# Mutating a minibinder against a phosphatidylethanolamine-binding protein

The starting design is a 66-residue minibinder that lays its third strand along the edge of a target β-sheet and rests its second helix near the target's N-terminus. The target is a phosphatidylethanolamine-binding protein from Actinomycetota, possibly just one domain of it.

Target sequence: MPRRYTCEGENVSPPLAVNGVPTRTTSLALLLQDPDAPRGTFTHWMAWDIDPHTTHLTAGEHPTGAAEGRNGFGGTGYGGPCPPRGDHPHRYVLTVYAGDGRPDLAPTATPDDLLRALSGHTLATGTLTGRYGR

Starting binder: MSSRFERAFEEARRAYARRGYRLYRNPEGRIIAEDLRRPGGINKMAFSDDPEEALEWALEQLELER

Co-folded model of the target and the binder:
């Protein structure tokens, strides 16, 4: 993962292009997590109610009309990779969910709340993994 | 585009193919990673909208995985 999108750079969300969204999709959701974090899976970015026709996001773009949840740093929206110095590079796993409903969660929702709301409503998923170490 | 870019792209393409991904440029010039292990889903996603940054990202991932 380029340094620009990490705590060592601009700390903004990376650009994203998405293809293959099923036509029955009514919303998208995304989740960026570090499963290699020392205290368990760490959430860097969580968003839902994203326009299902979205095919591209630019760097640092808030998806129009979407809700962004809290990240593991205690902020809202994107918080970039910031792994402990000297650790093996961590995996940063971005998952996009195509849903046939709107989760419509509170801003304080957890990643588990999002996944429960998507359970039984997920038409497709896609995954990208970036690695970063310092 | 430069011959250095094209050589680096071919190196990345081959390495990604061994991992079950097809790396290609779409008509808009974006470098797309298609996950061949997950047919019938959102299996085509881009690293970046800038092909030079996308290639840098792709090569960096290969180095970090060993």
């Amino acid at each position: 993962m380029p340094r620009r999108y990490t705590c060592e750079g601009e700390n903004v969300s990376p650009p994203l292009a998405v293809n293959g969204v099923p036509t029955r999709t009514t919303s998208l959701a995304l989740l960026l997590q570090d499963p290699d974090a020392p205290r368990g899976t760490f959430t860097h970015w969580m968003a839902w109610d994203i326009d299902p026709h979205t095919t591209h996001l630019t760097a640092g773009e808030h998806p129009t009309g979407a809700a962004e949840g809290r990240n593991g740093f205690g902020g809202t929206g994107y918080g970039g990779p910031c792994p402990p110095r000297g650790d093996h590079p961590h995996r940063y796993v971005l998952t996009v969910y195509a849903g046939d409903g709107r989760p419509d969660l509170a801003p304080t929702a957890t990643p588990d709340d999002l996944l429960r709301a998507l359970s039984g409503h997920t038409l497709a998923t896609g995954t990208l993994t970036g690695r970063y170490g310092r | 585009m430069s011959s250095r870019f094209e050589r680096a792209f071919e190196e990345a393409r081959r390495a990604y193919a061994r991992r079950g991904y097809r790396l290609y440029r779409n008509p808009e010039g974006r470098i797309i990673a298609e996950d061949l292990r997950r047919p019938g889903g959102i299996n085509k996603m881009a690293f970046s909208d800038d092909p030079e940054e996308a290639l840098e990202w792709a090569l960096e991932q290969l180095e970090l995985e060993r």

All structures and outcomes here are computed, and none has been tested experimentally.

Binder Lys44 and Ala46 pair backbone to backbone with target Asn19 and Ala17. Binder Ile42 and Met45 cover a largely nonpolar patch around target Val96, while binder Trp57 lies against the target's first residues. Each mutant is compared with the parent, meaning the best design so far, and its mutations carry forward only if it beats that parent.

## The rim around target His56

D49N removes the charge from a binder loop aspartate that touches target Pro15 and hydrogen-bonds to His56. If the binder takes it on, engagement will likely be preserved. The asparagine only grazes target Pro15, Leu57 and Thr58, and binder Arg30 also leaves His56, so that histidine seems dispensable here.

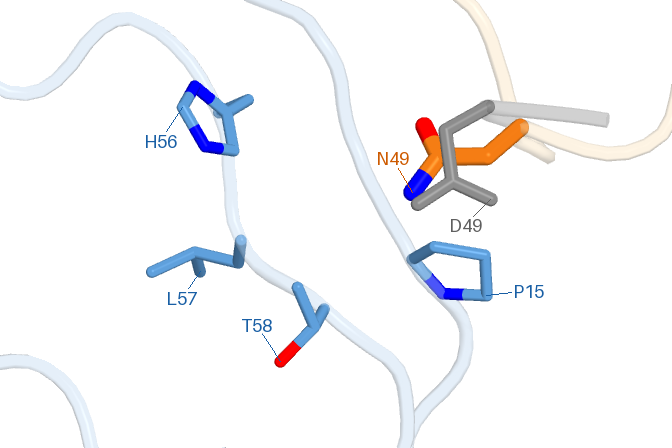
D49N near target Pro15, His56, Leu57 and Thr58, with the old side chain gray, the new one orange and target residues blue. In every panel, a dashed line is a polar contact in that particular model; the discussion ignores those that don't recur across predictions.

R30E reverses the charge of a second-strand arginine that leans on target His56. Once it is in the sequence, predicted affinity is about unchanged. The glutamate hydrogen-bonds to His56, binder Asp49 loses its own bond there and its Pro15 contact, and binder Gln61 gains a bond to the target Thr129 backbone. One acid may simply be standing in for another.

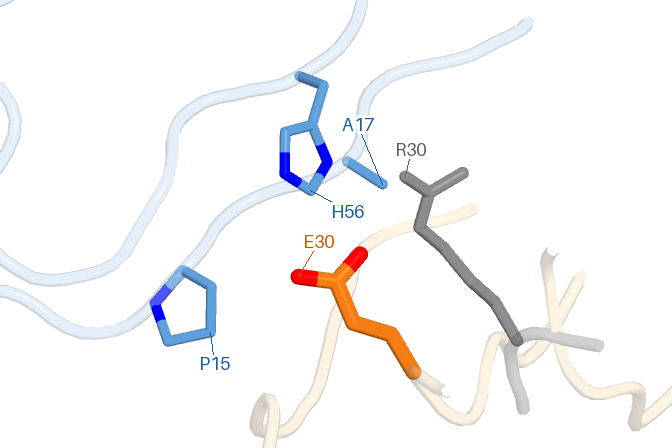
R30E beside target Pro15, Ala17 and His56.

## The sheet face and the second helix

M45K replaces the third-strand methionine covering target Val96, Gly126, Thr127 and Leu128. This mutation makes the binder a worse predicted partner, with no reliable placement on the target. Lysine is similarly long, but burying its charge against this patch is probably costly.

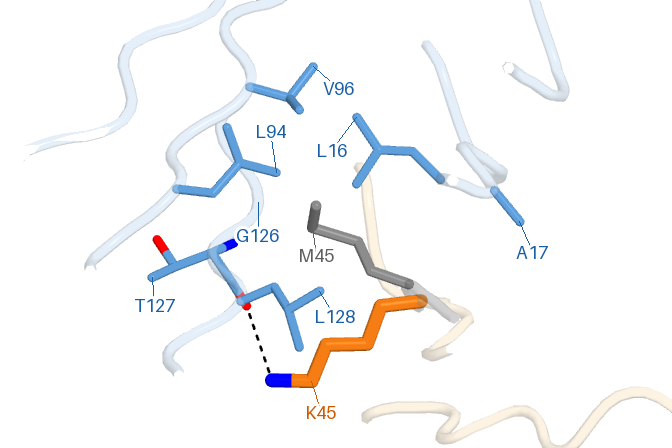
M45K among target Leu16, Ala17, Leu94, Val96 and Gly126 to Leu128.

I42N changes the loop isoleucine that contacts target Val21, Val96 and Ala124 to Gly126, and pairs with the Thr125 backbone. With it, engagement will likely be impaired. The complex becomes uncertain, plausibly because a polar amide is a poor substitute for hydrocarbon beside the valines.

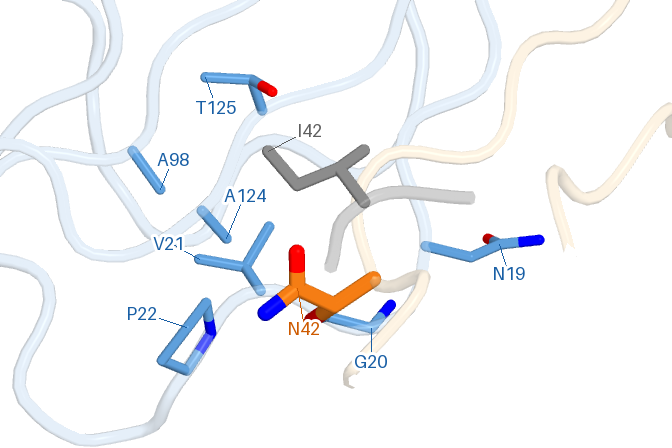
I42N near target Asn19, Val21, Ala98, Ala124 and Thr125.

E60F swaps a helix glutamate, hydrogen-bonded to the backbone of target Met1, for an aromatic ring. Affinity is expected to be lower, and no dependable pose emerges. Phenylalanine cannot make that bond, though its bulk or exposed greasy surface could matter as much.

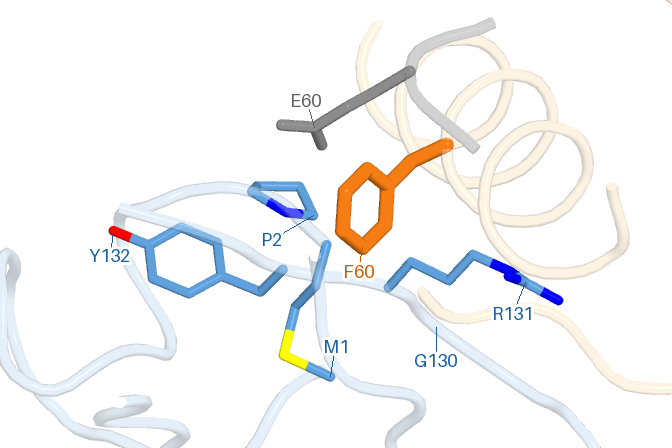
E60F laid onto the parent's pose, near target Met1, Pro2 and Gly130 to Tyr132.

E65M alters a glutamate at the helix end that just brushes target Arg131. The mutant is predicted to bind no differently. Methionine finds no lasting partner, which suggests the position contributes little in this pose. Elsewhere, binder Ile42 reaches target Val18 and binder Gln61 bonds to the target Thr129 backbone.

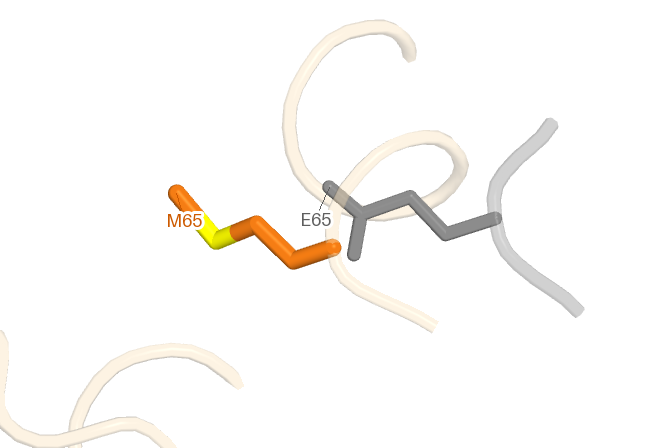
E65M with the parent laid onto the mutant's pose and no target residue close enough to draw.

K44Y and E65F come together, replacing the lysine that pairs with and touches target Asn19, and the glutamate skimming Arg131. If the binder takes on both, engagement will likely be preserved. Binder Phe65 has no steady contact, but Tyr44 lies against target Leu16, Val96 and Gly126 to Leu128, with hydrogen bonds to nearby backbone. Binder Asn43 takes over the Asn19 pairing, while Met45 loses target Gly126 and Thr127, and Ala46 loses its Ala17 bond. The strand appears to slip by one residue, with gains and losses roughly cancelling.

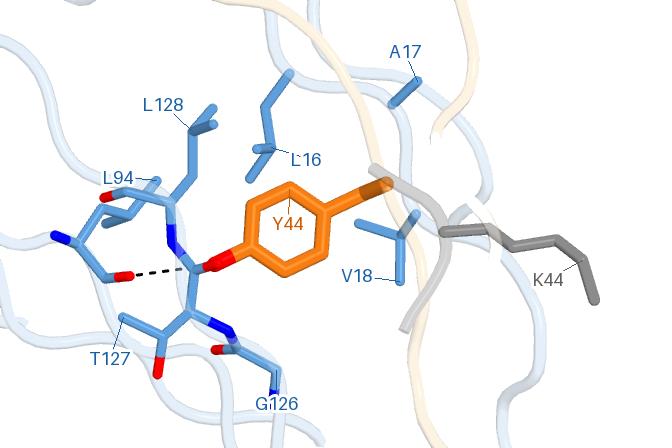
K44Y against target Leu16 to Val18, Leu94 and Gly126 to Leu128.

I42A trims the isoleucine lying between target Val21, Val96 and Ala124 to Gly126 down to a methyl group. Modelled affinity falls, and the binder's position is unresolved. Taken with I42N, this suggests the site needs nonpolar bulk, since being nonpolar alone does not suffice.

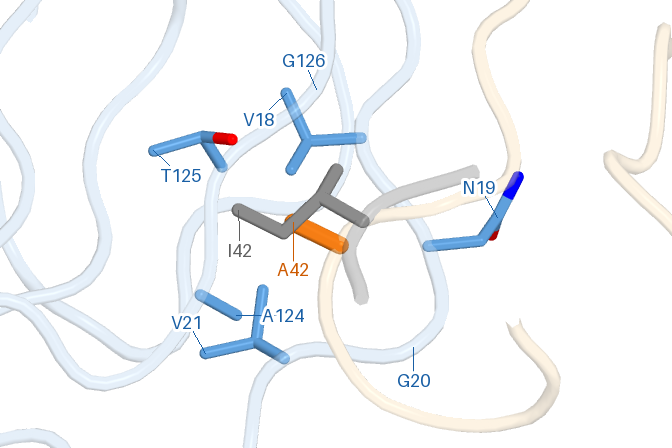
I42A beside target Val18 to Val21 and Ala124 to Gly126.

Q61N shortens a helix glutamine resting on target Gly130 and Arg131. It makes the design bind better in the prediction, and this mutant becomes the parent. The asparagine hydrogen-bonds to the target Thr129 backbone. Glutamine makes that bond in some mutants too, so the advantage may be that a shorter, less flexible amide holds it more readily.

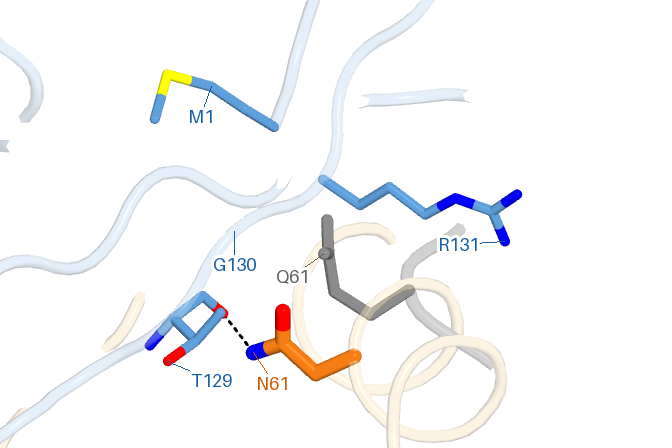
Q61N near target Met1, Thr129, Gly130 and Arg131.

G41R and M45S replace a loop glycine grazing target Gly20 and Ala124, and the methionine over Val96 and Gly126 to Leu128. Together they will likely impair engagement, and the pose is uncertain. Serine would leave the patch uncovered and arginine could restrict the loop, but their effects cannot be separated.

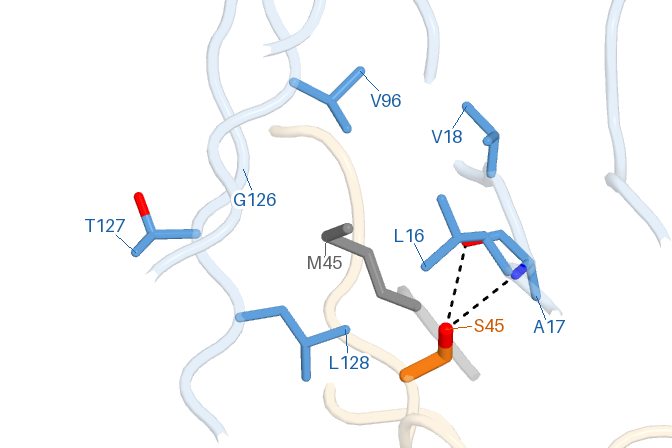
M45S near target Leu16 to Val18, Val96 and Gly126 to Leu128.

W57E exchanges the helix tryptophan, which in this parent touches target Met1, Pro2, Pro14 and Gly130, for an acid. Once it is in, predicted affinity is far lower, with no trustworthy docking. A broad indole suits proline rings and methionine, whereas glutamate probably strips away that cover and brings a charge that prefers water.

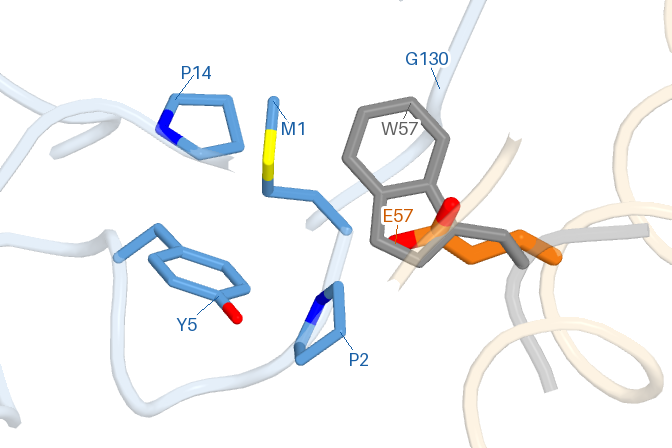
W57E among target Met1, Pro2, Tyr5, Pro14 and Gly130.

## The edge strand and its neighbors

I42V and A46Q change the isoleucine on target Val21, Val96 and Ala124 to Gly126, and the alanine paired with Ala17. The pair makes computed binding worse. Binder Val42 gains target Val18, loses Ala124 and pairs with the Gly126 backbone, while binder Met45 reaches Leu94. Binder Gln46 touches target Leu16 and Ala17 and bonds to His56, but the Ala17 backbone pairing is gone. That loss or the smaller valine could be responsible.

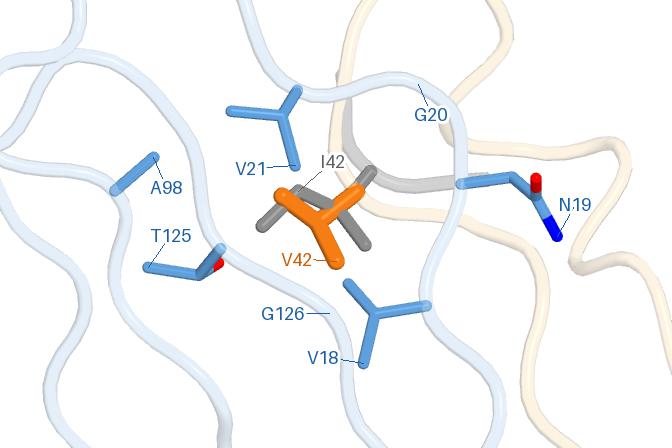
I42V near target Val18 to Val21, Ala98, Thr125 and Gly126.

N43Q lengthens a third-strand asparagine that has only a glancing contact with target Asn19. If this parent takes it on, engagement will likely be impaired. No clear pose results, and such a marginal contact does not explain why.

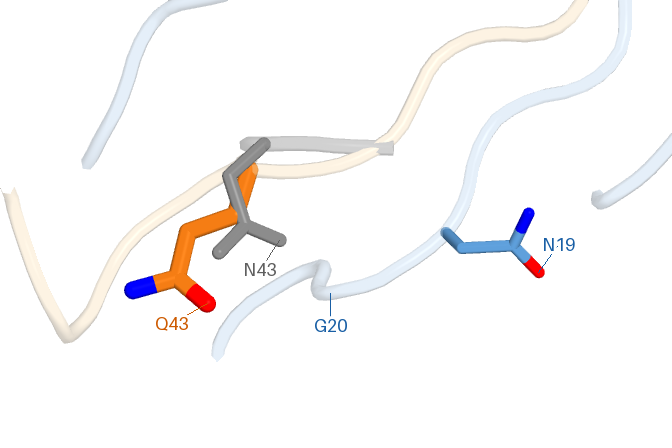
N43Q beside target Asn19 and Gly20.

A46P puts proline where the binder's backbone hydrogen-bonds to target Ala17. Expected affinity is lower, and the binder cannot be placed with confidence. Proline has no amide hydrogen and constrains the chain, so it probably disrupts the strand pairing.

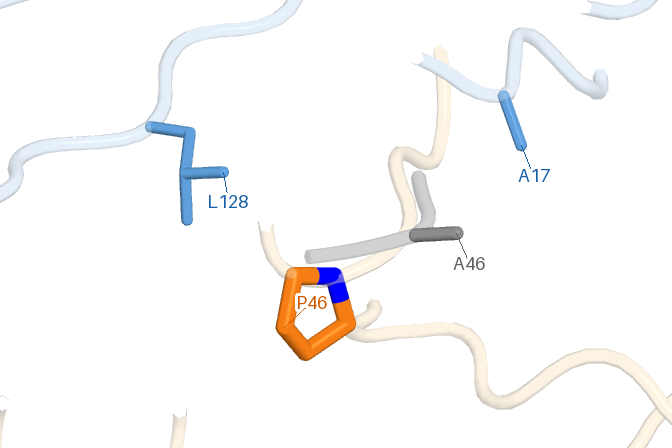
A46P near target Ala17 and Leu128.

I32F and K44I replace a second-strand isoleucine with no steady target contact and the lysine paired with target Asn19. The two make predicted binding far better, and this mutant is the new parent. Binder Phe32 covers target Ala17 to Asn19, and Ile44 settles onto Leu94, Val96 and Gly126 to Leu128.

The strand again seems to shift: binder Asn43 now pairs with target Asn19, and Met45 with Ala17. Binder Tyr24 also bonds to Asn19, and Ile42 trades target Val21 and Gly126 for Val18. A branched hydrocarbon on the patch and a ring over the target's edge strand plausibly work together, but neither mutation is tested alone.

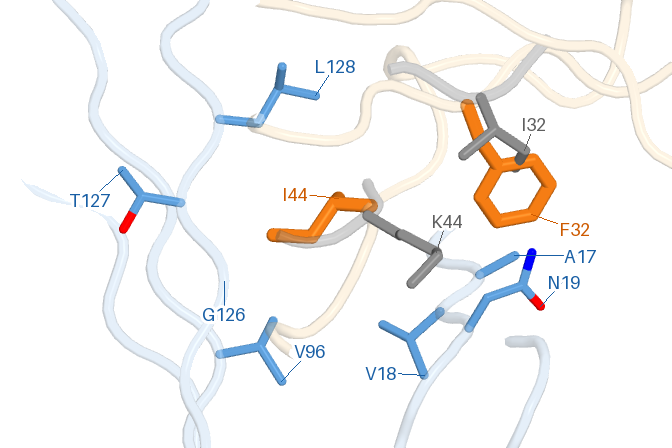
K44I and I32F, with the parent laid onto the mutant's pose, near target Ala17 to Asn19, Val96 and Gly126 to Leu128.

G41R and M45S return on this parent, where the glycine skims target Asn19, Gly20 and Thr125, and the methionine touches Pro15 to Ala17 and pairs with Ala17. With both, engagement will likely be impaired. Binder Arg41 contacts and bonds to target Thr125. Binder Ser45 keeps the Ala17 pairing and adds a bond to that backbone, but loses Pro15 and Leu16. The new polar bonds apparently do not make up for lost nonpolar contact or loop freedom.

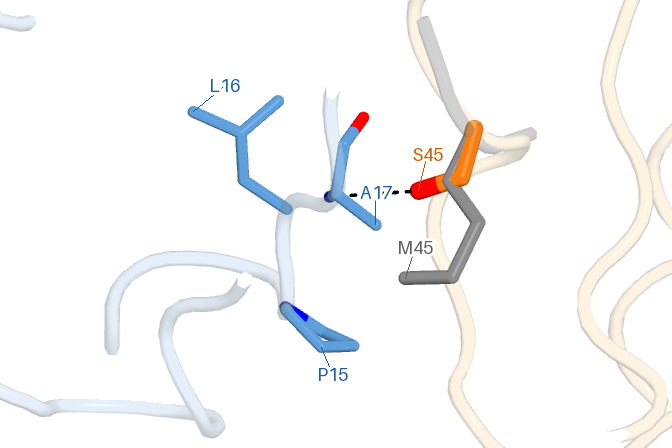
M45S beside target Pro15, Leu16 and Ala17.

R30W and D49E enlarge the arginine against target His56 and the aspartate that touches Pro15 and bonds to His56. Once both are in, modelled affinity is far lower. Binder Trp30 lies on target Ala17 and His56, and Glu49 keeps Pro15 but bonds to the Ala59 backbone instead. Binder Met45 loses its packing against target Pro15 to Ala17. Since the earlier changes at these positions are tolerated, crowding of the strand is a likelier cause than the lost histidine bond.

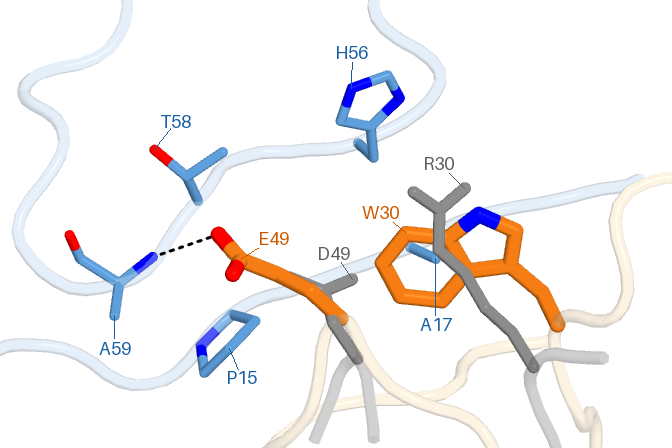
D49E and R30W around target Pro15, Ala17, His56, Thr58 and Ala59.

N43Q comes up again, now with the asparagine paired backbone to backbone with target Asn19. Here it makes the design a better predicted binder, and the mutant becomes the parent. Glutamine keeps the pairing and also lies against Asn19. Binder Gly40 and Gly41 gain backbone bonds to target Thr125, and Asp35 reaches Thr127, while binder Arg30, Met45 and Phe47 lose target His56, Leu16 and Leu94, respectively. The longer side chain seems useful only once the shifted strand seats it opposite Asn19.

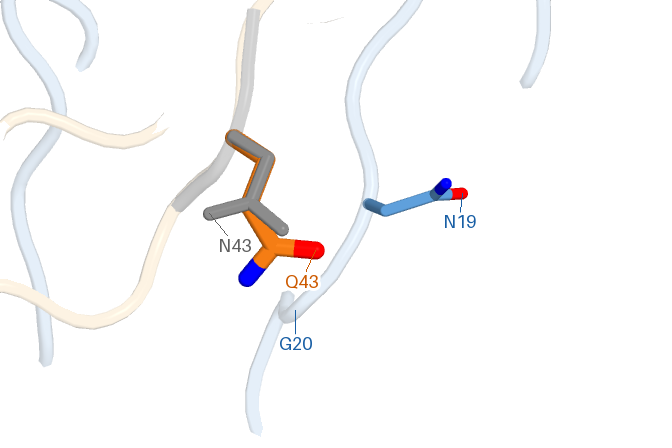
N43Q next to target Asn19 and Gly20.

Y21R and F32Y replace the first-strand tyrosine on target Leu128 and the phenylalanine over Ala17 to Asn19. If the binder takes on both, engagement will likely be greatly impaired. Binder Tyr32 contacts the same residues as before, but Arg21 holds no steady contact. Binder Asp35 leaves target Thr127, Gly41 loses its Thr125 bond, and Phe47 leaves Pro2. New contacts from binder Arg30, Glu60 and Asn61 evidently do not compensate. Losing the ring on Leu128 is a plausible cause, though the added hydroxyl at position 32 cannot be excluded.

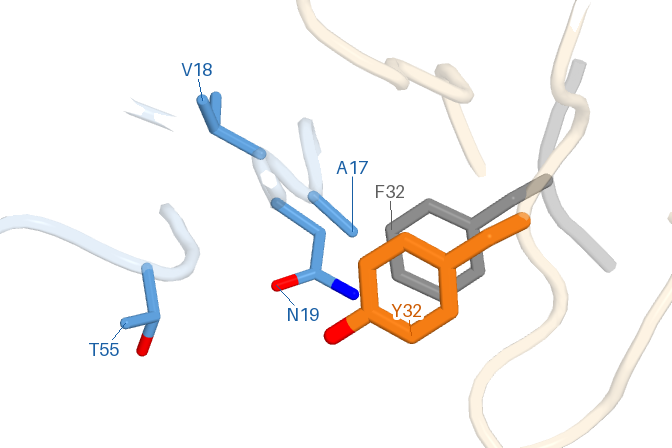
F32Y near target Ala17, Val18, Asn19 and Thr55.

## The interface as a whole

The best design carries I32F, N43Q, K44I and Q61N. It is predicted to bind far better than the start, with a confidently modelled interface.

Final binder: MSSRFERAFEEARRAYARRGYRLYRNPEGRIFAEDLRRPGGIQIMAFSDDPEEALEWALENLELER

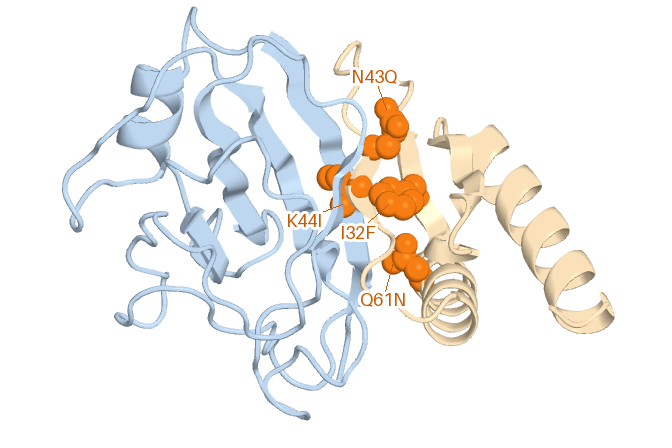
The final complex, with the target pale blue, the binder pale orange and side chains that differ from the start as orange spheres.

The predictions favor a binder that pairs its backbone with target Ala17 and Asn19 while covering the patch around Leu94, Val96 and Leu128 with hydrocarbon. Here that means isoleucines at binder positions 42 and 44, with Phe32 and Met45 over the target's edge strand. Binder Gly40 to Ile42 bond to the target Thr125 backbone, and glutamine at 43 is favored only in the shifted register.

Along the helix, they favor a large aromatic at binder position 57 against target Met1 and Pro2, and a short amide at 61 for the Thr129 backbone. Binder Tyr21 on target Leu128 and Glu60 also look worth keeping. Position 65 and the His56 rim tolerate some changes, at least in the starting design.

They disfavor charge on the nonpolar surfaces, small or polar residues at binder position 42, proline at 46, and enlarging 30 and 49 together. Extra hydrogen bonds alone do not guarantee better predicted binding, and a mutation's effect can reverse when the strand shifts.